Client: The target is an ABM domain-containing protein from Pleosporineae: MPVLEVTQLRLKGVTAGDAALLDCLSQVRGDLQTNSRFFGCDEDPNLIYIFGIWKSLDAHFEFLASPACSEVLKPQEEILSFQWTVHLEWSSVSSSLLDASYMAIEKIDIDAANIHRFNEAIDRRVQALRSTNSLNITYGWRCDLPPGSYQAVLLTSSGLDGSRDIEAIEKLVIAGNDGCTSVLLHHVWNMEHIPLKLKADQ

The starting nanobody, numbered sequentially, is: QVQLVESGGGLVRPGGSLRLSCAASGSIFILYDMGWYRQAPGKQRELVARITIAGSTEYADSVKGRFTISRDNAKNAVYLQMNSLKPEDTAVYYCNARSYSDDPLEYWGQGTQVTVSS

Modelled complex:
Amino acid sequence: MPVLEVTQLRLKGVTAGDAALLDCLSQVRGDLQTNSRFFGCDEDPNLIYIFGIWKSLDAHFEFLASPACSEVLKPQEEILSFQWTVHLEWSSVSSSLLDASYMAIEKIDIDAANIHRFNEAIDRRVQALRSTNSLNITYGWRCDLPPGSYQAVLLTSSGLDGSRDIEAIEKLVIAGNDGCTSVLLHHVWNMEHIPLKLKADQ
Amino acid sequence: QVQLVESGGGLVRPGGSLRLSCAASGSIFILYDMGWYRQAPGKQRELVARITIAGSTEYADSVKGRFTISRDNAKNAVYLQMNSLKPEDTAVYYCNARSYSDDPLEYWGQGTQVTVSS
Repeated sequence: MPVLEVTQLRLKGVTAGDAALLDCLSQVRGDLQTNSRFFGCDEDPNLIYIFGIWKSLDAHFEFLASPACSEVLKPQEEILSFQWTVHLEWSSVSSSLLDASYMAIEKIDIDAANIHRFNEAIDRRVQALRSTNSLNITYGWRCDLPPGSYQAVLLTSSGLDGSRDIEAIEKLVIAGNDGCTSVLLHHVWNMEHIPLKLKADQ
Repeated sequence: QVQLVESGGGLVRPGGSLRLSCAASGSIFILYDMGWYRQAPGKQRELVARITIAGSTEYADSVKGRFTISRDNAKNAVYLQMNSLKPEDTAVYYCNARSYSDDPLEYWGQGTQVTVSS
């Protein structure tokens, strides 16, 4: 079963979007064949996110246990400090959302007793998006947690920009639900995309 | 959950060597930064060495050039090679694991005694 790796790293002496950083990340992408994407973070300019697709959770762990782990990853640790990684169940998800220039990442802890309420809330959110035709959303469940622990990770983008409407819609589904807690909400930008507002003409 | 078991401590003469080992069990070891700390009587616990999943290392100044940390991800093990031992290296040595989780967990072994005495 394919999984989506979501990894947070902290920058060491480089800036998100720097060419040297992108060259380093691109080398690792080519070595690992994970079709990864690289994002900077609005809330903390010293953080980045890497999204990568593995054939399975075991495939990622087999790489980490192999001699290739240090050969591939040690050079990037000169400019990056590994913070955390999580793995989501990843069905046939279009990579088009991961190719968005701007998106929101939300992590939601869910008590086992509230799984059905959360599923209903997310279904209402998806229906609301269809009726307005304003947002793209996907989500996945963590597949790397001990039994009885539940977390969902939502990815949301707009067709044109990361507007305040995204924030409002993201919170409506979760607001007022006992036992469901948003534990991370970051807005991220694709480091390989050129923002339109920075076009060259002065 | 991770459980850590140290071995390899003992009594050694100044200038001698010891190799400490730490075996991790229970959880997947490879999602953790690993390290060695030490605590001498009447002193605070201090970092000796740390090693990342990819093998990047950090050492206390007092042990640089004499101690080498290593890990074997396939065997779920971390090691501390201690050469040119001095009486001031006498302490209880603790293995430590800190998860790469967004809610990080930290685990400690029970410690192993190293005594350097003439």

Consultant: All structures and binding outcomes here are computational predictions, not assay results.

Client: How does the first trial, the binder's Ala54Lys, fare?

Consultant: It ranks far worse, with no reliable pose. In the parent, our best design so far, this CDR2 alanine rests against the target's helical Leu73 and Lys74. A long, positive side chain may crowd that spot and repel Lys74.

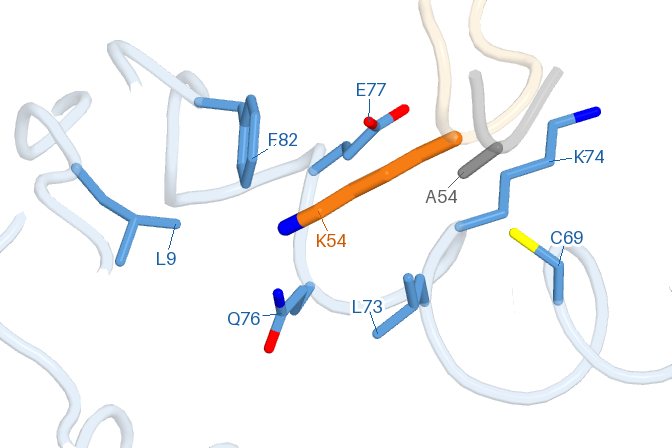
Ala54Lys, overlaid on the parent's pose, near Leu73, Lys74 and Glu77, with the old side chain gray, the new orange and target residues blue. In every panel, a dashed line is a polar contact in that particular model; the text goes by what most predictions agree on, which may be fewer bonds.

Client: What about Ile30Lys with Ala54Ile?

Consultant: The pair ranks far worse and leaves the pose uncertain. The parent's Ile30, in CDR1, packs against the target's Phe61 and Leu64. Charge on that oily patch or branching at 54 could each be responsible.

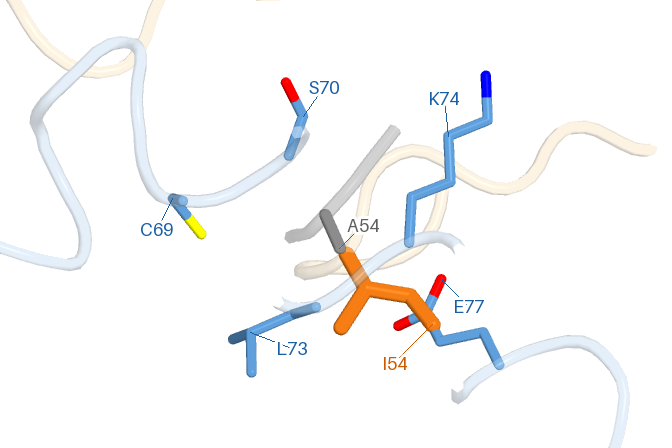
Ala54Ile, overlaid on the parent's pose, near target Leu73 and Lys74.

Client: And Tyr100Trp with Ser101Gly, in CDR3?

Consultant: Together they are predicted to diminish binding. Trp100 still meets the target's Phe82 but lacks Tyr100's backbone hydrogen bond to Thr85, while position 101 only grazes the target either way. The bigger ring may disturb backbone pairing, though neither swap is isolated.

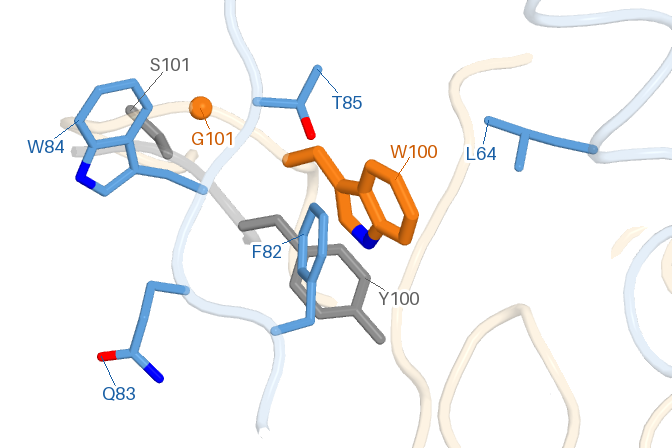
Tyr100Trp and Ser101Gly beside target Phe82, Trp84 and Thr85.

Client: What do Ile30Val and Ala54Asn do together?

Consultant: They rank far worse, and no convincing pose emerges. Valine keeps position 30 hydrophobic, whereas asparagine brings a larger, polar group up to the target's Leu73. That makes asparagine the likelier cause, without proving it.

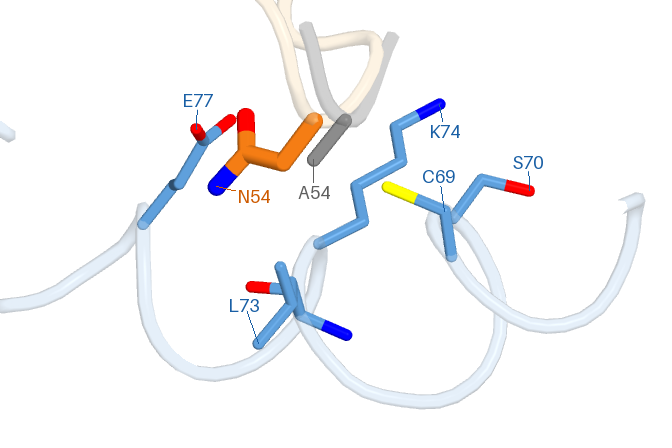
Ala54Asn, overlaid on the parent's pose, near target Leu73 and Lys74.

Client: How about Ser101Ala?

Consultant: It ranks about level. Serine only brushes the target's Gln83 and Trp84, so its hydroxyl seems dispensable. Alanine's backbone hydrogen-bonds to target Arg142, and binder Ile53 reaches Leu64, but binder Leu31 leaves Phe61.

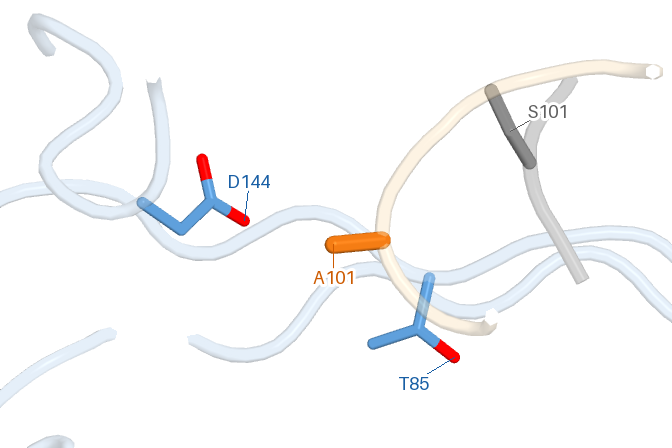
Ser101Ala, with the parent overlaid on the new pose, near target Thr85 and Asp144.

Client: And Tyr100Ile?

Consultant: Predicted binding is essentially unchanged. Isoleucine preserves both the packing on target Phe82 and the backbone bond to Thr85, so an aromatic ring appears unnecessary. Binder Asp102 gains a salt bridge to Arg142, while Ala54 loses touch with Lys74.

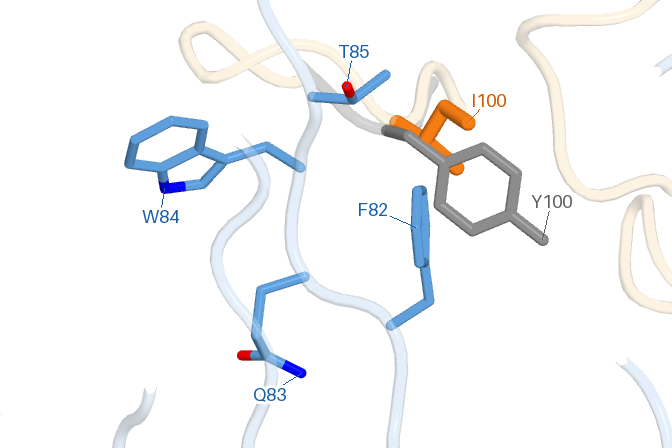
Tyr100Ile beside target Phe82 and Thr85.

Client: What happens with Ser56Arg and Ser101Ile?

Consultant: The design ranks far worse, without a dependable pose. The parent's Ser56, in CDR2, hydrogen-bonds to target Glu77. Arginine complements that charge but may be too long to replace serine; Ile101 could also be at fault.

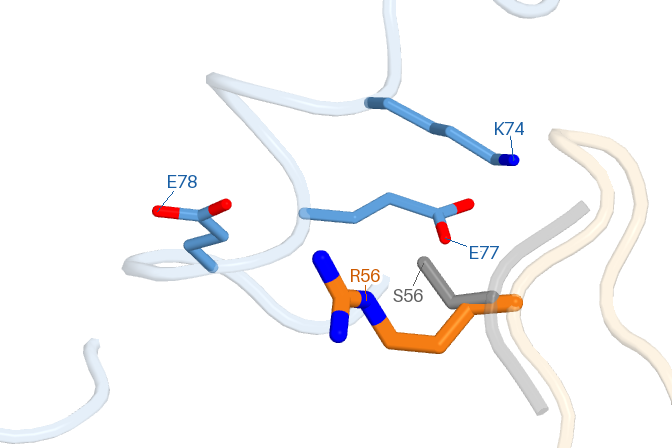
Ser56Arg near target Lys74, Glu77 and Glu78.

Client: What does Asp102Ser do?

Consultant: The ranking holds roughly steady. This CDR3 aspartate packs on the target's Trp84 and forms a salt bridge with Lys107, whereas serine merely skims Thr85 and Arg142. The bridge seems expendable, or new packing between binder Leu31 and target Leu64 compensates.

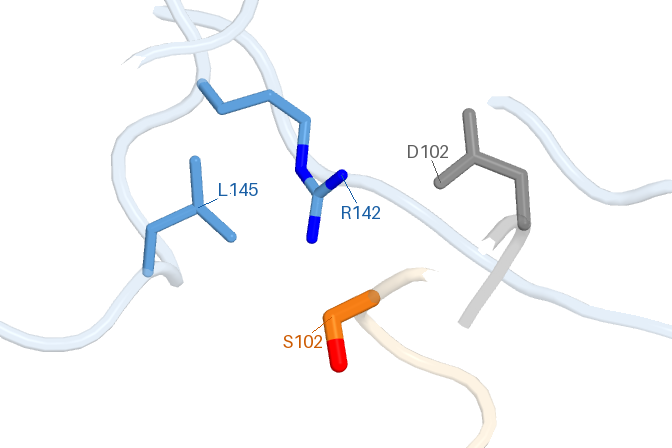
Asp102Ser, with the parent overlaid on the new pose, near target Arg142 and Leu145.

Client: And Ser101Tyr?

Consultant: That is predicted to diminish binding. Tyrosine reaches further, toward the target's Arg142 and Asp144, yet settles against nothing, and the binder's framework Asn73 stops packing on Ala65. The ring may add bulk without finding a pocket.

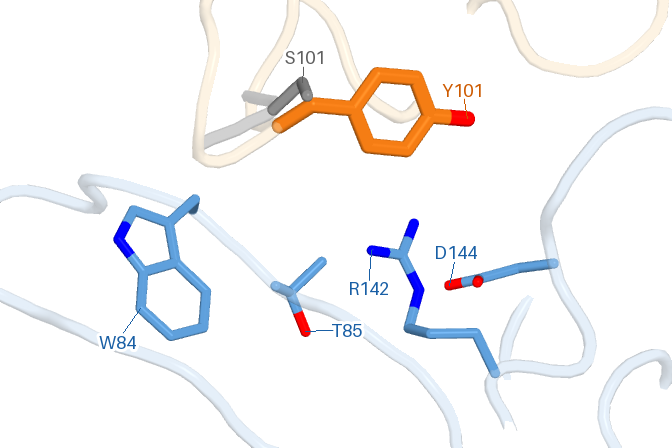
Ser101Tyr near target Trp84, Thr85, Arg142 and Asp144.

Client: How does Ile30Val do alone?

Consultant: It ranks better and becomes the parent. Valine keeps the target's Phe61 and Leu64 and adds Ala65, while binder Ala54 now touches Glu77. A shorter hydrophobic side chain may let the loop sit closer. This also points to Asn54 as the problem in the earlier pair.

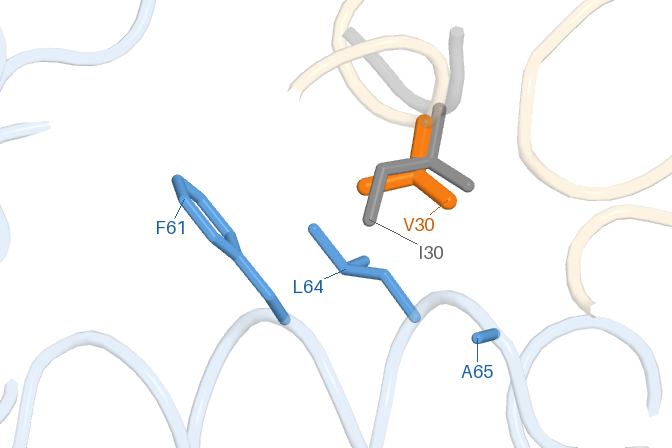
Ile30Val against target Phe61, Leu64 and Ala65.

Client: What about Ala54Gln with Ser101Ile?

Consultant: That combination ranks far worse, and its pose is unresolved. Glutamine may crowd the target's Leu73, Lys74 and Glu77, where alanine fits. Isoleucine also enlarges the lightly engaged position 101, so the blame cannot be assigned.

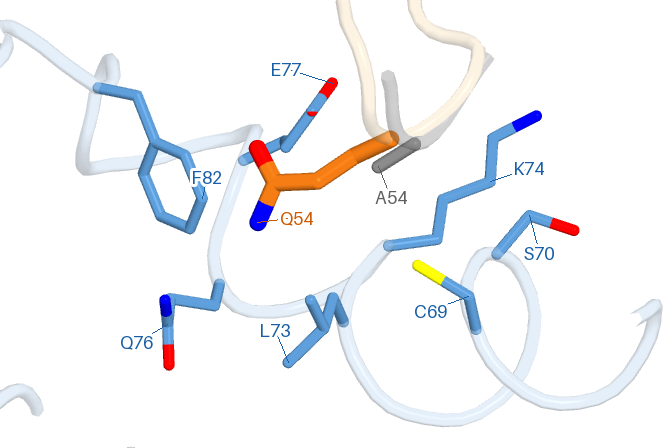
Ala54Gln near target Leu73, Lys74 and Glu77.

Client: And Leu31Pro, in CDR1?

Consultant: It is predicted to boost binding and joins Val30 in the parent. Leucine packs on the target's Phe61; proline extends that to Leu64 and Thr85. Binder Phe29 also meets Asp144 and Pro146. Proline restricts the backbone, which may hold the loop in a suitable shape.

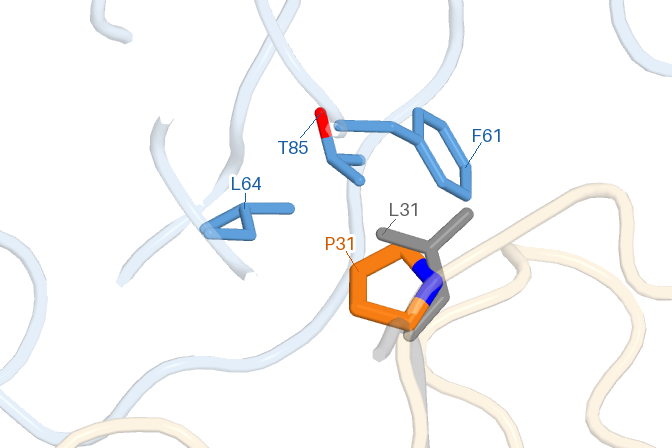
Leu31Pro against target Phe61, Leu64 and Thr85.

Client: What comes of Ser56Asp?

Consultant: It ranks far worse. Serine's hydrogen bond to target Glu77 gives way to a negative charge pressed against that negative glutamate. Repulsion is the likely explanation, and a new backbone bond between binder Ala74 and target Ala65 does not make up the loss.

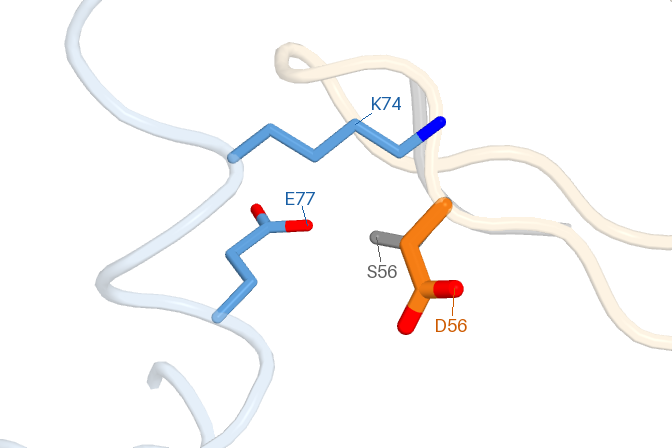
Ser56Asp near target Lys74 and Glu77.

Client: How about Ile53Leu, in CDR2?

Consultant: The ranking hardly moves. Both isomers pack on target Leu64, suggesting some freedom of hydrophobic shape. Binder Ala54 gains a backbone bond to Ser70, while Phe29 loses Asp144 and Pro146. The parent keeps isoleucine.

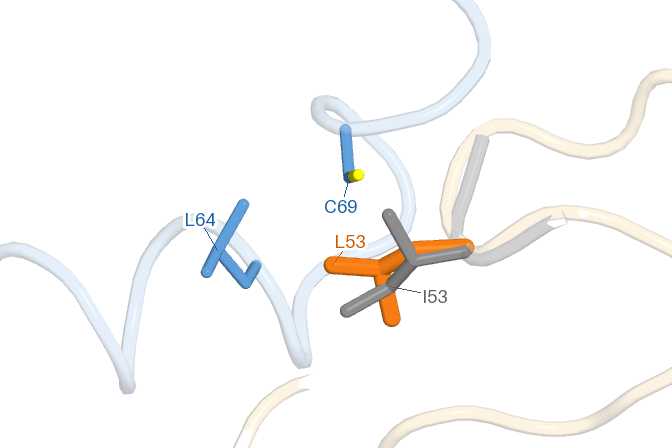
Ile53Leu beside target Leu64 and Cys69.

Client: And Pro31Ala with Gly55Arg?

Consultant: These rank worse. Alanine gives up proline's hold on the target's Phe61, Leu64 and Thr85. Arg55 hydrogen-bonds to Ser70, where glycine only brushes Lys74, and binder Tyr32 picks up Glu77 and Phe82 as the pose shifts. Lost proline packing is a plausible cause, but either swap could contribute.

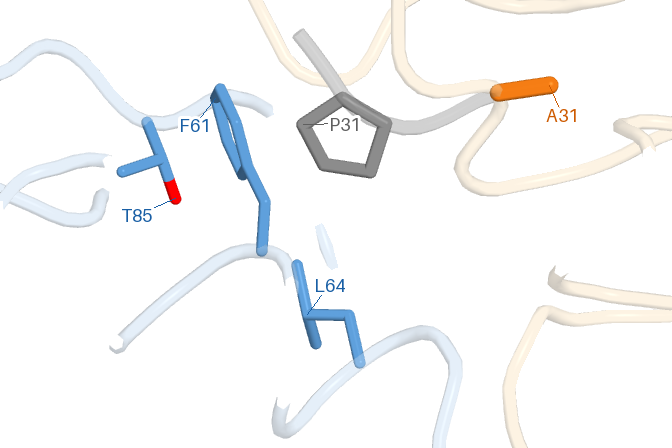
Pro31Ala near target Phe61, Leu64 and Thr85.

Client: What does Ala54Tyr do?

Consultant: It is predicted to diminish binding. Tyrosine retains the target's Leu73 and trades Lys74 for Cys69, Glu77 and Phe82, while binder Phe29 loses Pro146. A large ring can be accommodated, then, but perhaps only by straining the surrounding fit.

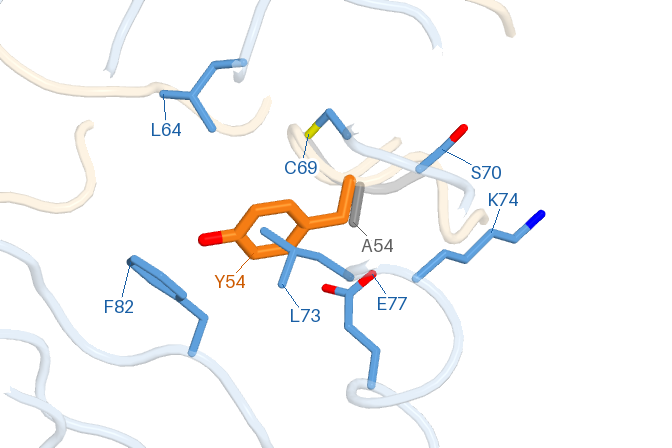
Ala54Tyr among target Cys69, Leu73, Glu77 and Phe82.

Client: And Tyr100Ile with Ser101Gly?

Consultant: The pair ranks better, and both carry forward. Ile100 keeps the target's Phe82 and the Thr85 backbone bond, while Gly101 remains peripheral. Binder Tyr32 now hydrogen-bonds to Glu77 and packs on Phe82, though Pro31 loses Leu64 and Phe29 loses its partners. Glycine's flexibility may help the loop settle around isoleucine. However, Ile100 alone is neutral on an earlier parent and Gly101 is never tried alone, so neither earns sole credit.

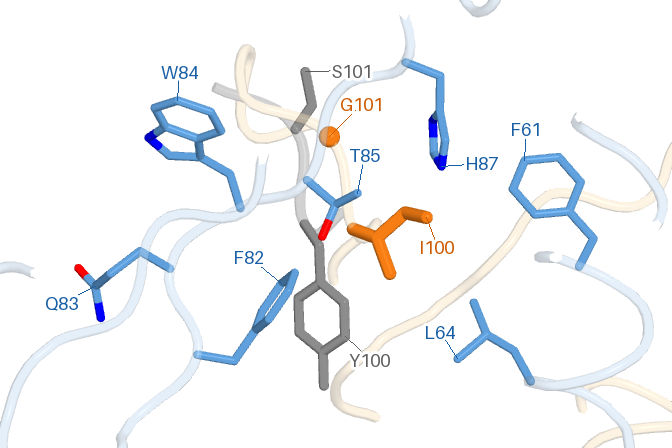
Tyr100Ile and Ser101Gly beside target Phe82, Trp84 and Thr85.

Client: What about Ala54Arg?

Consultant: It ranks far worse, with no trustworthy pose. Alanine nestles against the target's Leu73, Lys74 and Glu77. Arginine could in principle pair with the glutamate, but like every replacement tried here it is larger than alanine, which suggests limited room.

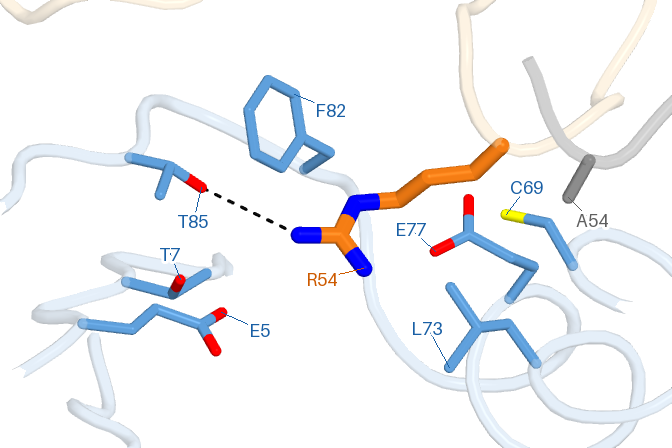
Ala54Arg, overlaid on the parent's pose, near target Leu73, Glu77 and Phe82.

Client: Which design comes out best overall?

Consultant: The one carrying Ile30Val, Leu31Pro, Tyr100Ile and Ser101Gly. It ranks far better than the start, with a confidently predicted interface: QVQLVESGGGLVRPGGSLRLSCAASGSIFVPYDMGWYRQAPGKQRELVARITIAGSTEYADSVKGRFTISRDNAKNAVYLQMNSLKPEDTAVYYCNARSIGDDPLEYWGQGTQVTVSS

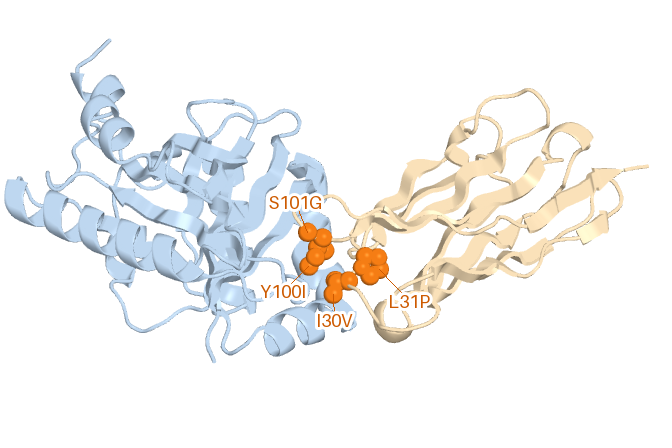
The final complex, with the target pale blue, the binder pale orange and changed side chains as orange spheres.

Client: So what does this target want from a binder?

Consultant: On the helices, the predictions favor compact hydrophobic side chains: binder Val30 on target Phe61, isoleucine or leucine at 53 on Leu64, and Ala54 against Leu73 and Lys74. Proline is favored at 31, perhaps for loop shape, since its contacts vary. Target Glu77 takes hydrogen bonds from the neutral hydroxyls of binder Tyr32, Thr52 and Ser56, while framework Asn73 bonds to Leu64's backbone.

Along the strand, they favor Ile100 packing on target Phe82 and pairing with Thr85's backbone, followed by a small residue at 101. Binder Arg98 bonds to Gln83's backbone. Asp102 forms salt bridges with target Lys107 and Arg142, though serine there is tolerated on the starting design.

The predictions argue against enlarging binder position 54, putting negative charge at 56 or placing tyrosine at 101. Lys30, Arg56, Trp100 and Ile101 also look risky, but each is seen only alongside another swap.